The target is a bacterial protein containing a DUF5615 domain, and the binder is a nanobody. The site is a largely helical surface, mixing hydrophobic side chains with glutamates, bordered by a pair of loop tyrosines and a short stretch of strand.

Target sequence: MKFLADENVPLPSAVLLRHLGWNVRHIAEDCPSEKDSAVMKIARDEERILITFDRDYGELIFKRMLPSPAGIIYLRFEPYYPSEAGEIIAGLIETGKINFMGKFTVIRNDGHIRQRPLPV

Starting nanobody: QVQLQESGGGLVQAGGSLRLSCAASGRTFDIINMGWFRQAPGKEREFVAAIFLLRGFPNYADSVKGRFTISRDNAKNTVYLQMNSLKPEDTAVYYCAARRLDLFGYKTVYWGQGTQVTVSS

Residues are numbered sequentially along each chain, with no antibody numbering scheme. Every structure and outcome here is a computer prediction, and none has been measured at the bench. Each mutant is built from and compared with the best design so far, which we call the parent.

## Mutant 1: I32W/N33S

We begin in CDR1 with I32W/N33S, which is predicted to weaken binding sharply. In the parent, N33 hydrogen-bonds to target Y81, E84 and E87, while I32 only grazes the neighboring helix. Serine may be too short to reach those partners, or tryptophan too large for the space. The mutant has no reliable pose, so we cannot say which, and we keep the parent.

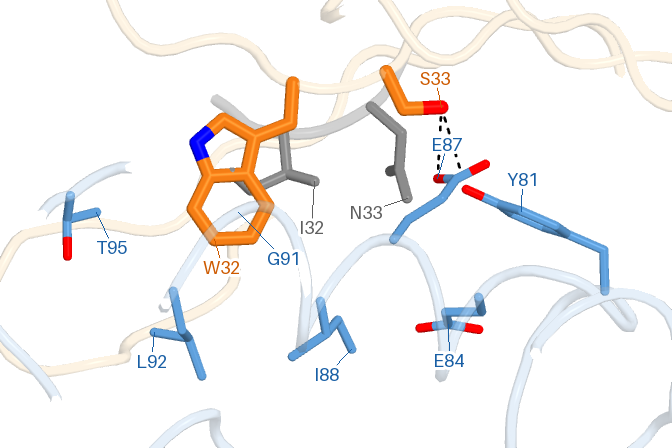
I32W/N33S near target Y81, E84, E87 and I88, with old side chains in gray, new ones in orange and target residues in blue. The close-ups each come from a single predicted structure, whose polar contacts are dashed; the text counts only contacts that most of the models share.

## Mutant 2: Y106H/V109T

In CDR3, Y106H/V109T is expected to reduce affinity greatly. The parent's Y106 hardly meets target D110, but its V109 rests against target Y80. Threonine puts a hydroxyl where valine has a methyl, which may suit that aromatic neighbor poorly. With no dependable pose and two changes at once, this remains a guess.

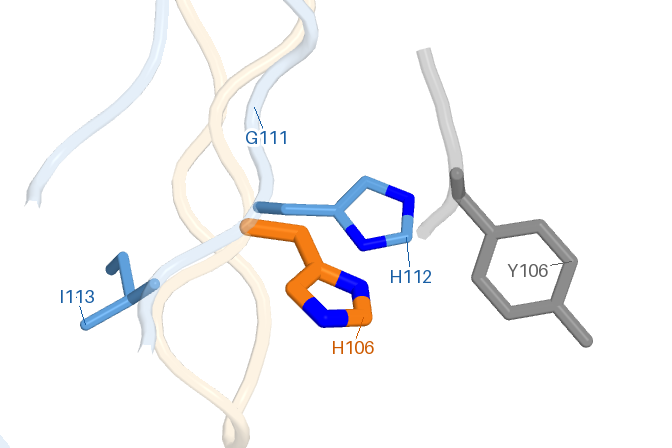
Y106H, overlaid on the parent's pose, beside target G111, H112 and I113.

## Mutant 3: G105A

G105A, also in CDR3, leaves predicted affinity about the same. Glycine skims target H112, and alanine skims D110 as well. Elsewhere, binder F57 picks up target L20, and binder T108 hydrogen-bonds to the target backbone at N109. The methyl group seems tolerated but brings no net benefit, so the parent stands.

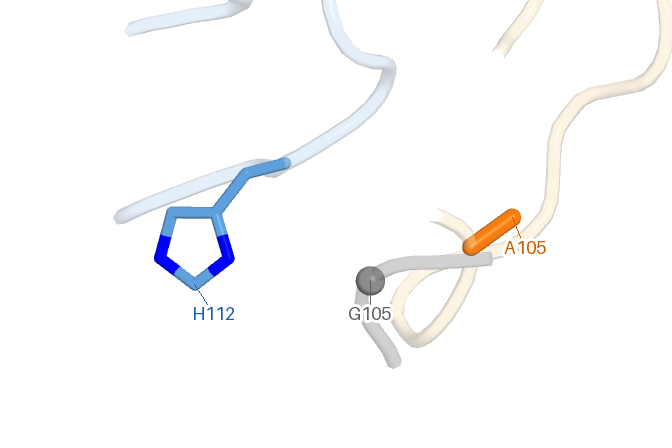
G105A beside target H112.

## Mutant 4: R99Y/D102S

For the CDR3 pair R99Y/D102S, we see a large predicted loss of affinity. The parent's R99 lies against target E84 and I88 and forms a salt bridge with E84, whereas D102 only brushes the target strand. Tyrosine cannot supply that positive charge, making R99Y the natural suspect, but the pose is too uncertain to separate the changes.

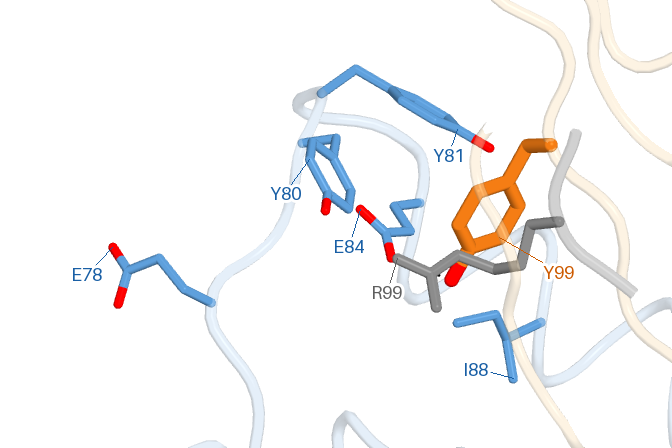
R99Y among target Y80, Y81, E84 and I88.

## Mutant 5: R99I

R99I, made alone, is predicted to weaken binding. Isoleucine sits against target Y81 and E84, but the salt bridge and the I88 contact disappear, and the nanobody shifts. Binder N33 loses its hydrogen bond to target E84, and binder N59 lets go of Y81 and E87. Binder K107 now pairs with E84, evidently without making up the difference. We can infer that arginine helps hold the surrounding interface in register, and it stays.

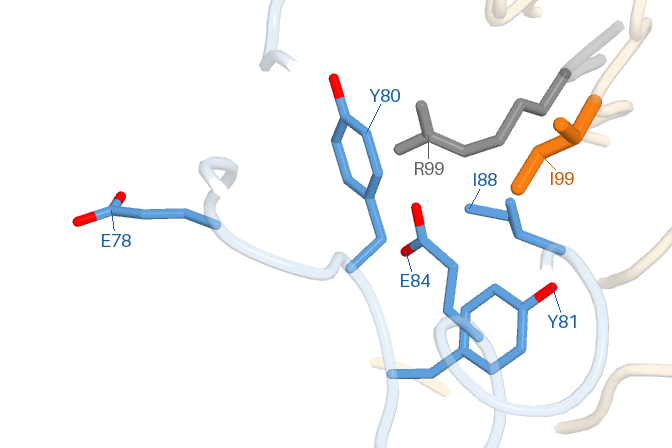
R99I among target Y80, Y81, E84 and I88.

## Mutant 6: A50F/G105A

Combining A50F/G105A is expected to reduce affinity severely, and no convincing pose emerges. Since G105A alone is neutral, suspicion falls on A50F in CDR2. The parent's small A50 already sits against target Y81, as does framework F47, so a phenyl ring probably has nowhere to go.

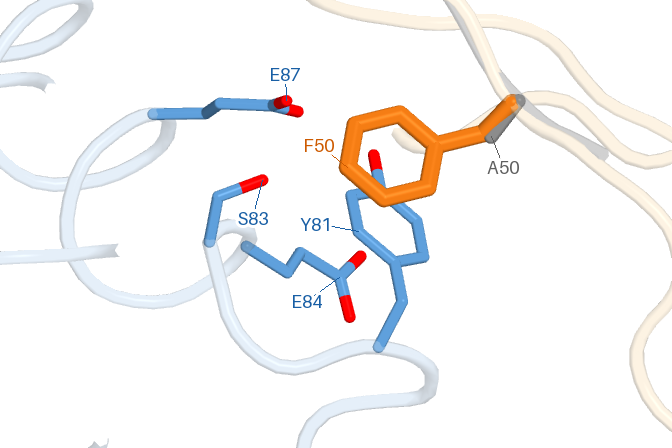
A50F, overlaid on the parent's pose, near target Y81, S83, E84 and E87.

## Mutant 7: L103R

With L103R in CDR3, predicted binding becomes much weaker. The parent's leucine nestles against target K97, I98 and I113. Arginine would bring a positive charge to hydrophobic side chains and a lysine, a plausible mismatch, although the mutant gives no trustworthy pose to inspect. We are still on the starting design.

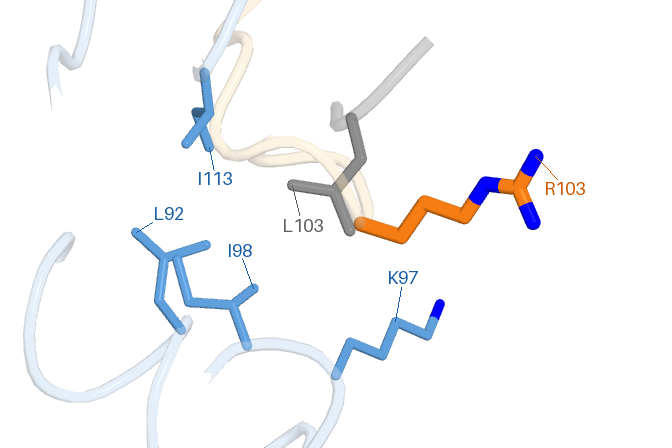
L103R, overlaid on the parent's pose, near target L92, K97, I98 and I113.

## Mutant 8: D102G

Next door, D102G is expected to enhance affinity. Neither aspartate nor glycine does much more than graze the target strand around G111 and I113. The differences lie nearby: binder L103 trades target I113 for L92, and binder T108 gains a hydrogen bond to the target backbone at N109. That bond also appears with the neutral G105A, so it is unlikely to be the whole explanation. Perhaps shedding an unpaired charge and freeing the backbone lets CDR3 settle. This mutant becomes the parent.

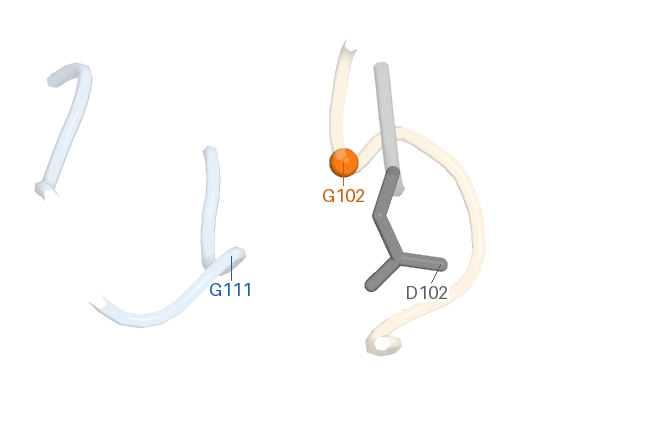
D102G beside target G111.

## Mutant 9: Y106R/K107L

Further along CDR3, Y106R/K107L is predicted to strengthen binding. Both old residues sit at the fringe of the interface, near target D110. Now R106 hydrogen-bonds to the backbone of D110 and lies along target G111 and H112. Binder L107 tucks against target L92, G111 and I113, and forms a backbone-to-backbone hydrogen bond with G111.

Other contacts rearrange, with binder D30 gaining a salt bridge to target K97 and binder L103 leaving L92. Leucine plausibly suits this hydrophobic patch better than lysine, but we cannot divide the credit. Both changes carry forward.

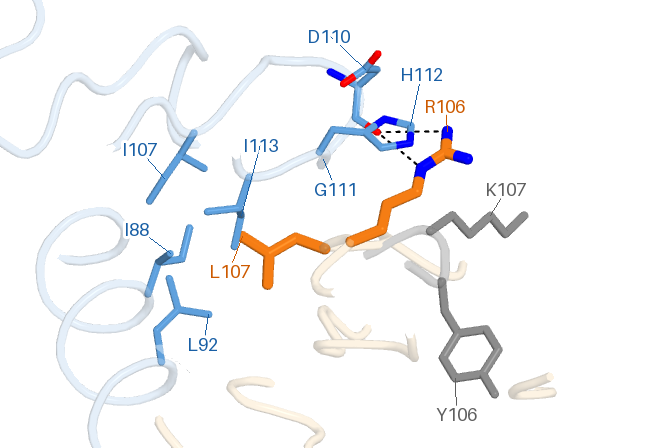
Y106R/K107L, with the old binder overlaid on the new pose, near target L92, D110, G111, H112 and I113.

## Mutant 10: L54F/L101R

L54F/L101R, spanning CDR2 and CDR3, is expected to reduce affinity. Binder F54 keeps the leucine's contact with target E94 and adds G91. The parent's L101 touches target L92, T95 and K97, and arginine loses T95 while bringing its charge near the lysine. Binder R55 gains a salt bridge to target E94, but binder N59 slips off Y81. The charge at position 101 may be the problem, though neither change is tested alone. We keep neither.

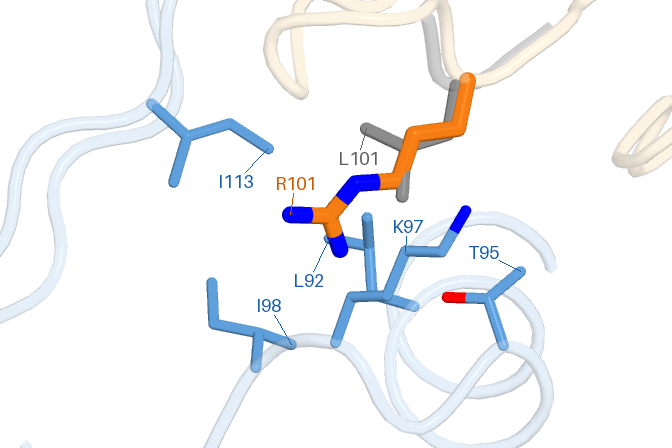
L101R among target L92, T95, K97, I98 and I113.

## Mutant 11: N33I/L101F

Now take N33I/L101F, which is predicted to strengthen binding. Binder F101 retains target L92, T95 and K97 and extends to I98 and I113, so the larger ring appears to fill the hydrophobic patch more completely. Meanwhile, I33 gives up the asparagine's hydrogen bonds to target Y81, E84 and E87 and makes only glancing contact. Those bonds are dispensable in this setting, though we do not know whether N33I helps or is merely tolerated. The pair goes into the new parent.

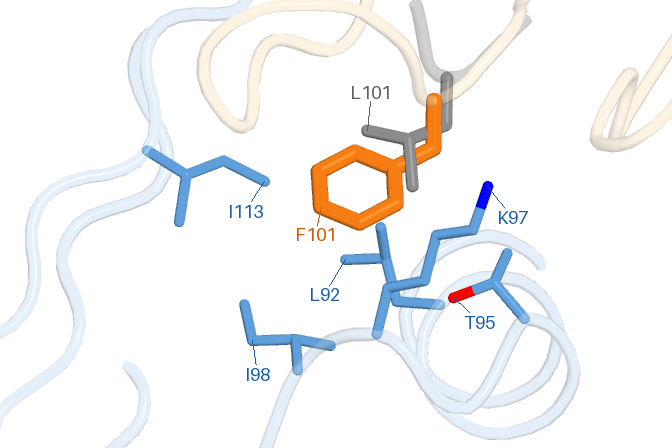
L101F among target L92, T95, K97, I98 and I113.

## Mutant 12: I33L/F52S

I33L/F52S is expected to reduce affinity substantially. Binder L33 does settle against target E87, but in CDR2, F52 spans target L16, L20 and E87, and serine holds on to none of them. Binder R55 gains polar contacts, while binder D30, F47 and N59 each lose some packing. Removing the aromatic cover from the target's leucines is the likelier cause, though the changes come together. The parent remains.

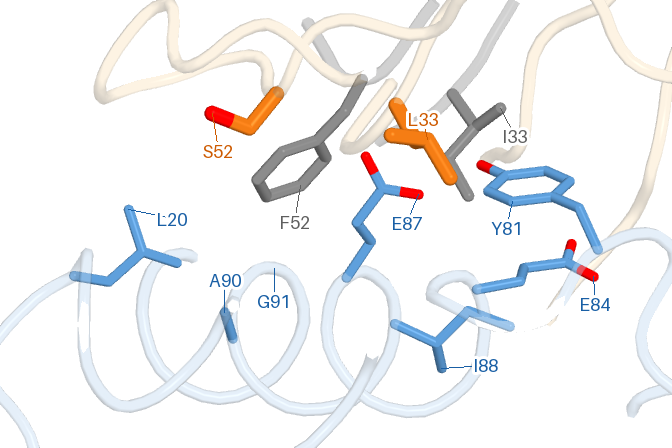
I33L/F52S near target L20, Y81, E84 and E87.

## Mutant 13: G105W

Back in CDR3, G105W is predicted to leave binding essentially unchanged. Where glycine makes little contact, tryptophan lies against target I98, I113 and Q115, with a backbone hydrogen bond to I113. However, binder F101 loses I98. The two rings may be competing for the same surface, so added contact need not mean added affinity. Glycine stays.

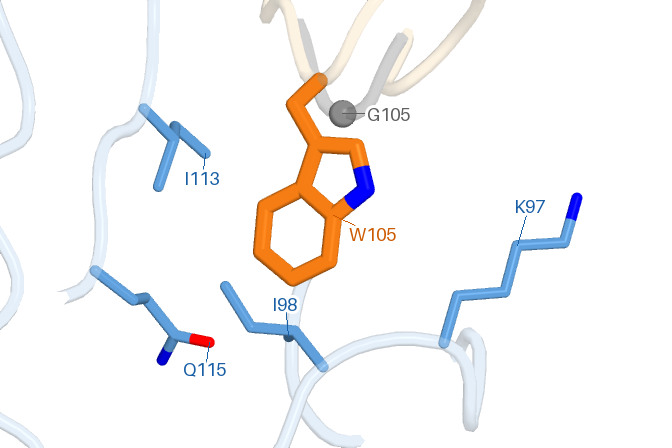
G105W near target K97, I98, I113 and Q115.

## Mutant 14: R106K

Expected affinity holds about level with R106K. Lysine still lies along target G111 and H112 but lacks arginine's hydrogen bond to the D110 backbone, while binder G105 gains a backbone bond to target I113. Either long, basic side chain seems to serve, and the parent keeps arginine.

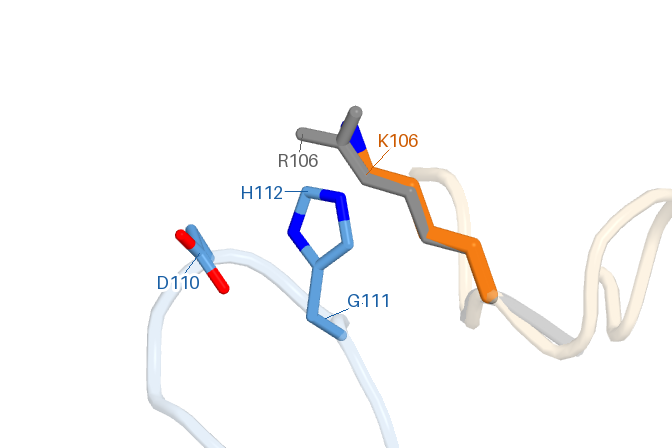
R106K beside target D110, G111 and H112.

## Mutant 15: D30N/R99G

D30N/R99G, in CDR1 and CDR3, is predicted to weaken binding drastically, leaving no credible pose. In the parent, D30 touches target T95 and pairs with K97, while R99 pairs with target E84 and rests on I88. Neither replacement can form a salt bridge. The result fits the other substitutions at R99, but does not tell us how much D30 matters alone.

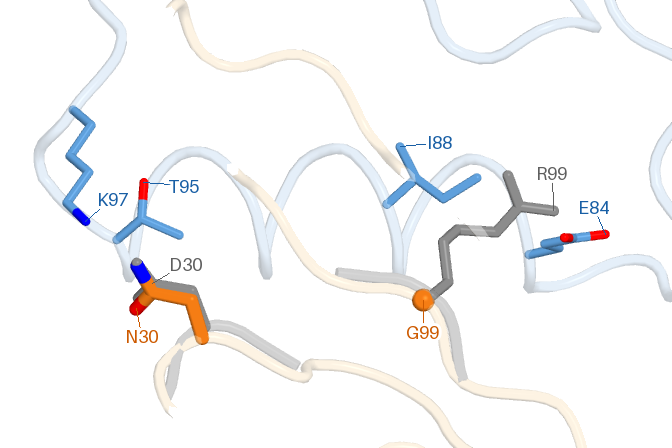
D30N/R99G, overlaid on the parent's pose, near target E84, I88, T95 and K97.

## The resulting design

The best design is mutant 11, which carries N33I/L101F/D102G/Y106R/K107L. It has a confidently modelled interface and is predicted to bind far more strongly than the starting nanobody.

Final sequence: QVQLQESGGGLVQAGGSLRLSCAASGRTFDIIIMGWFRQAPGKEREFVAAIFLLRGFPNYADSVKGRFTISRDNAKNTVYLQMNSLKPEDTAVYYCAARRFGLFGRLTVYWGQGTQVTVSS

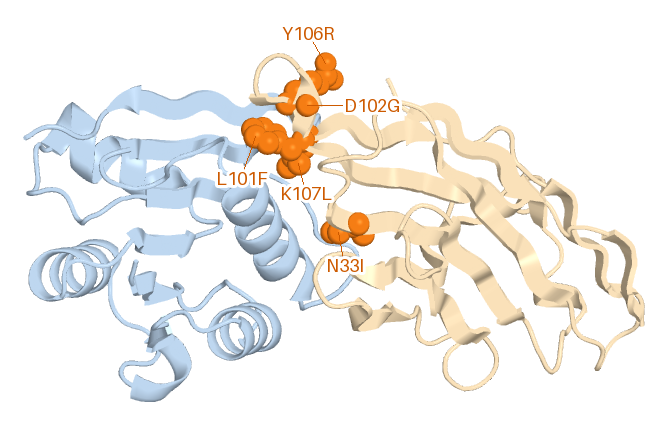
The final complex, with the target in pale blue, the binder in pale orange and the side chains that differ from the start as orange spheres.

So what does this target want? The predictions favor hydrophobic side chains over its L92, I98 and I113 patch, here supplied by binder F101 and L107. Alongside, they favor glycine over aspartate at binder position 102, and accept arginine or lysine at 106, lying along the target strand. They favor arginine at binder position 99, opposite target E84, since every mutant lacking it fares worse. The salt bridge from binder D30 to target K97 also looks worth keeping, on thinner evidence.

Across the rest of the site, the predictions favor aromatic cover: binder F52 and F57 around target L16 and L20, and framework F37 and F47 around target Y80 and Y81. Beside those tyrosines, a small binder residue at 50 appears to leave the necessary room, while binder N59 hydrogen-bonds to target S83 and E87.

The predictions argue against arginine at binder position 103 and, more tentatively, against arginine at 101, bulk at 50 or a small polar residue at 52. Enlarging position 105 brings no expected gain.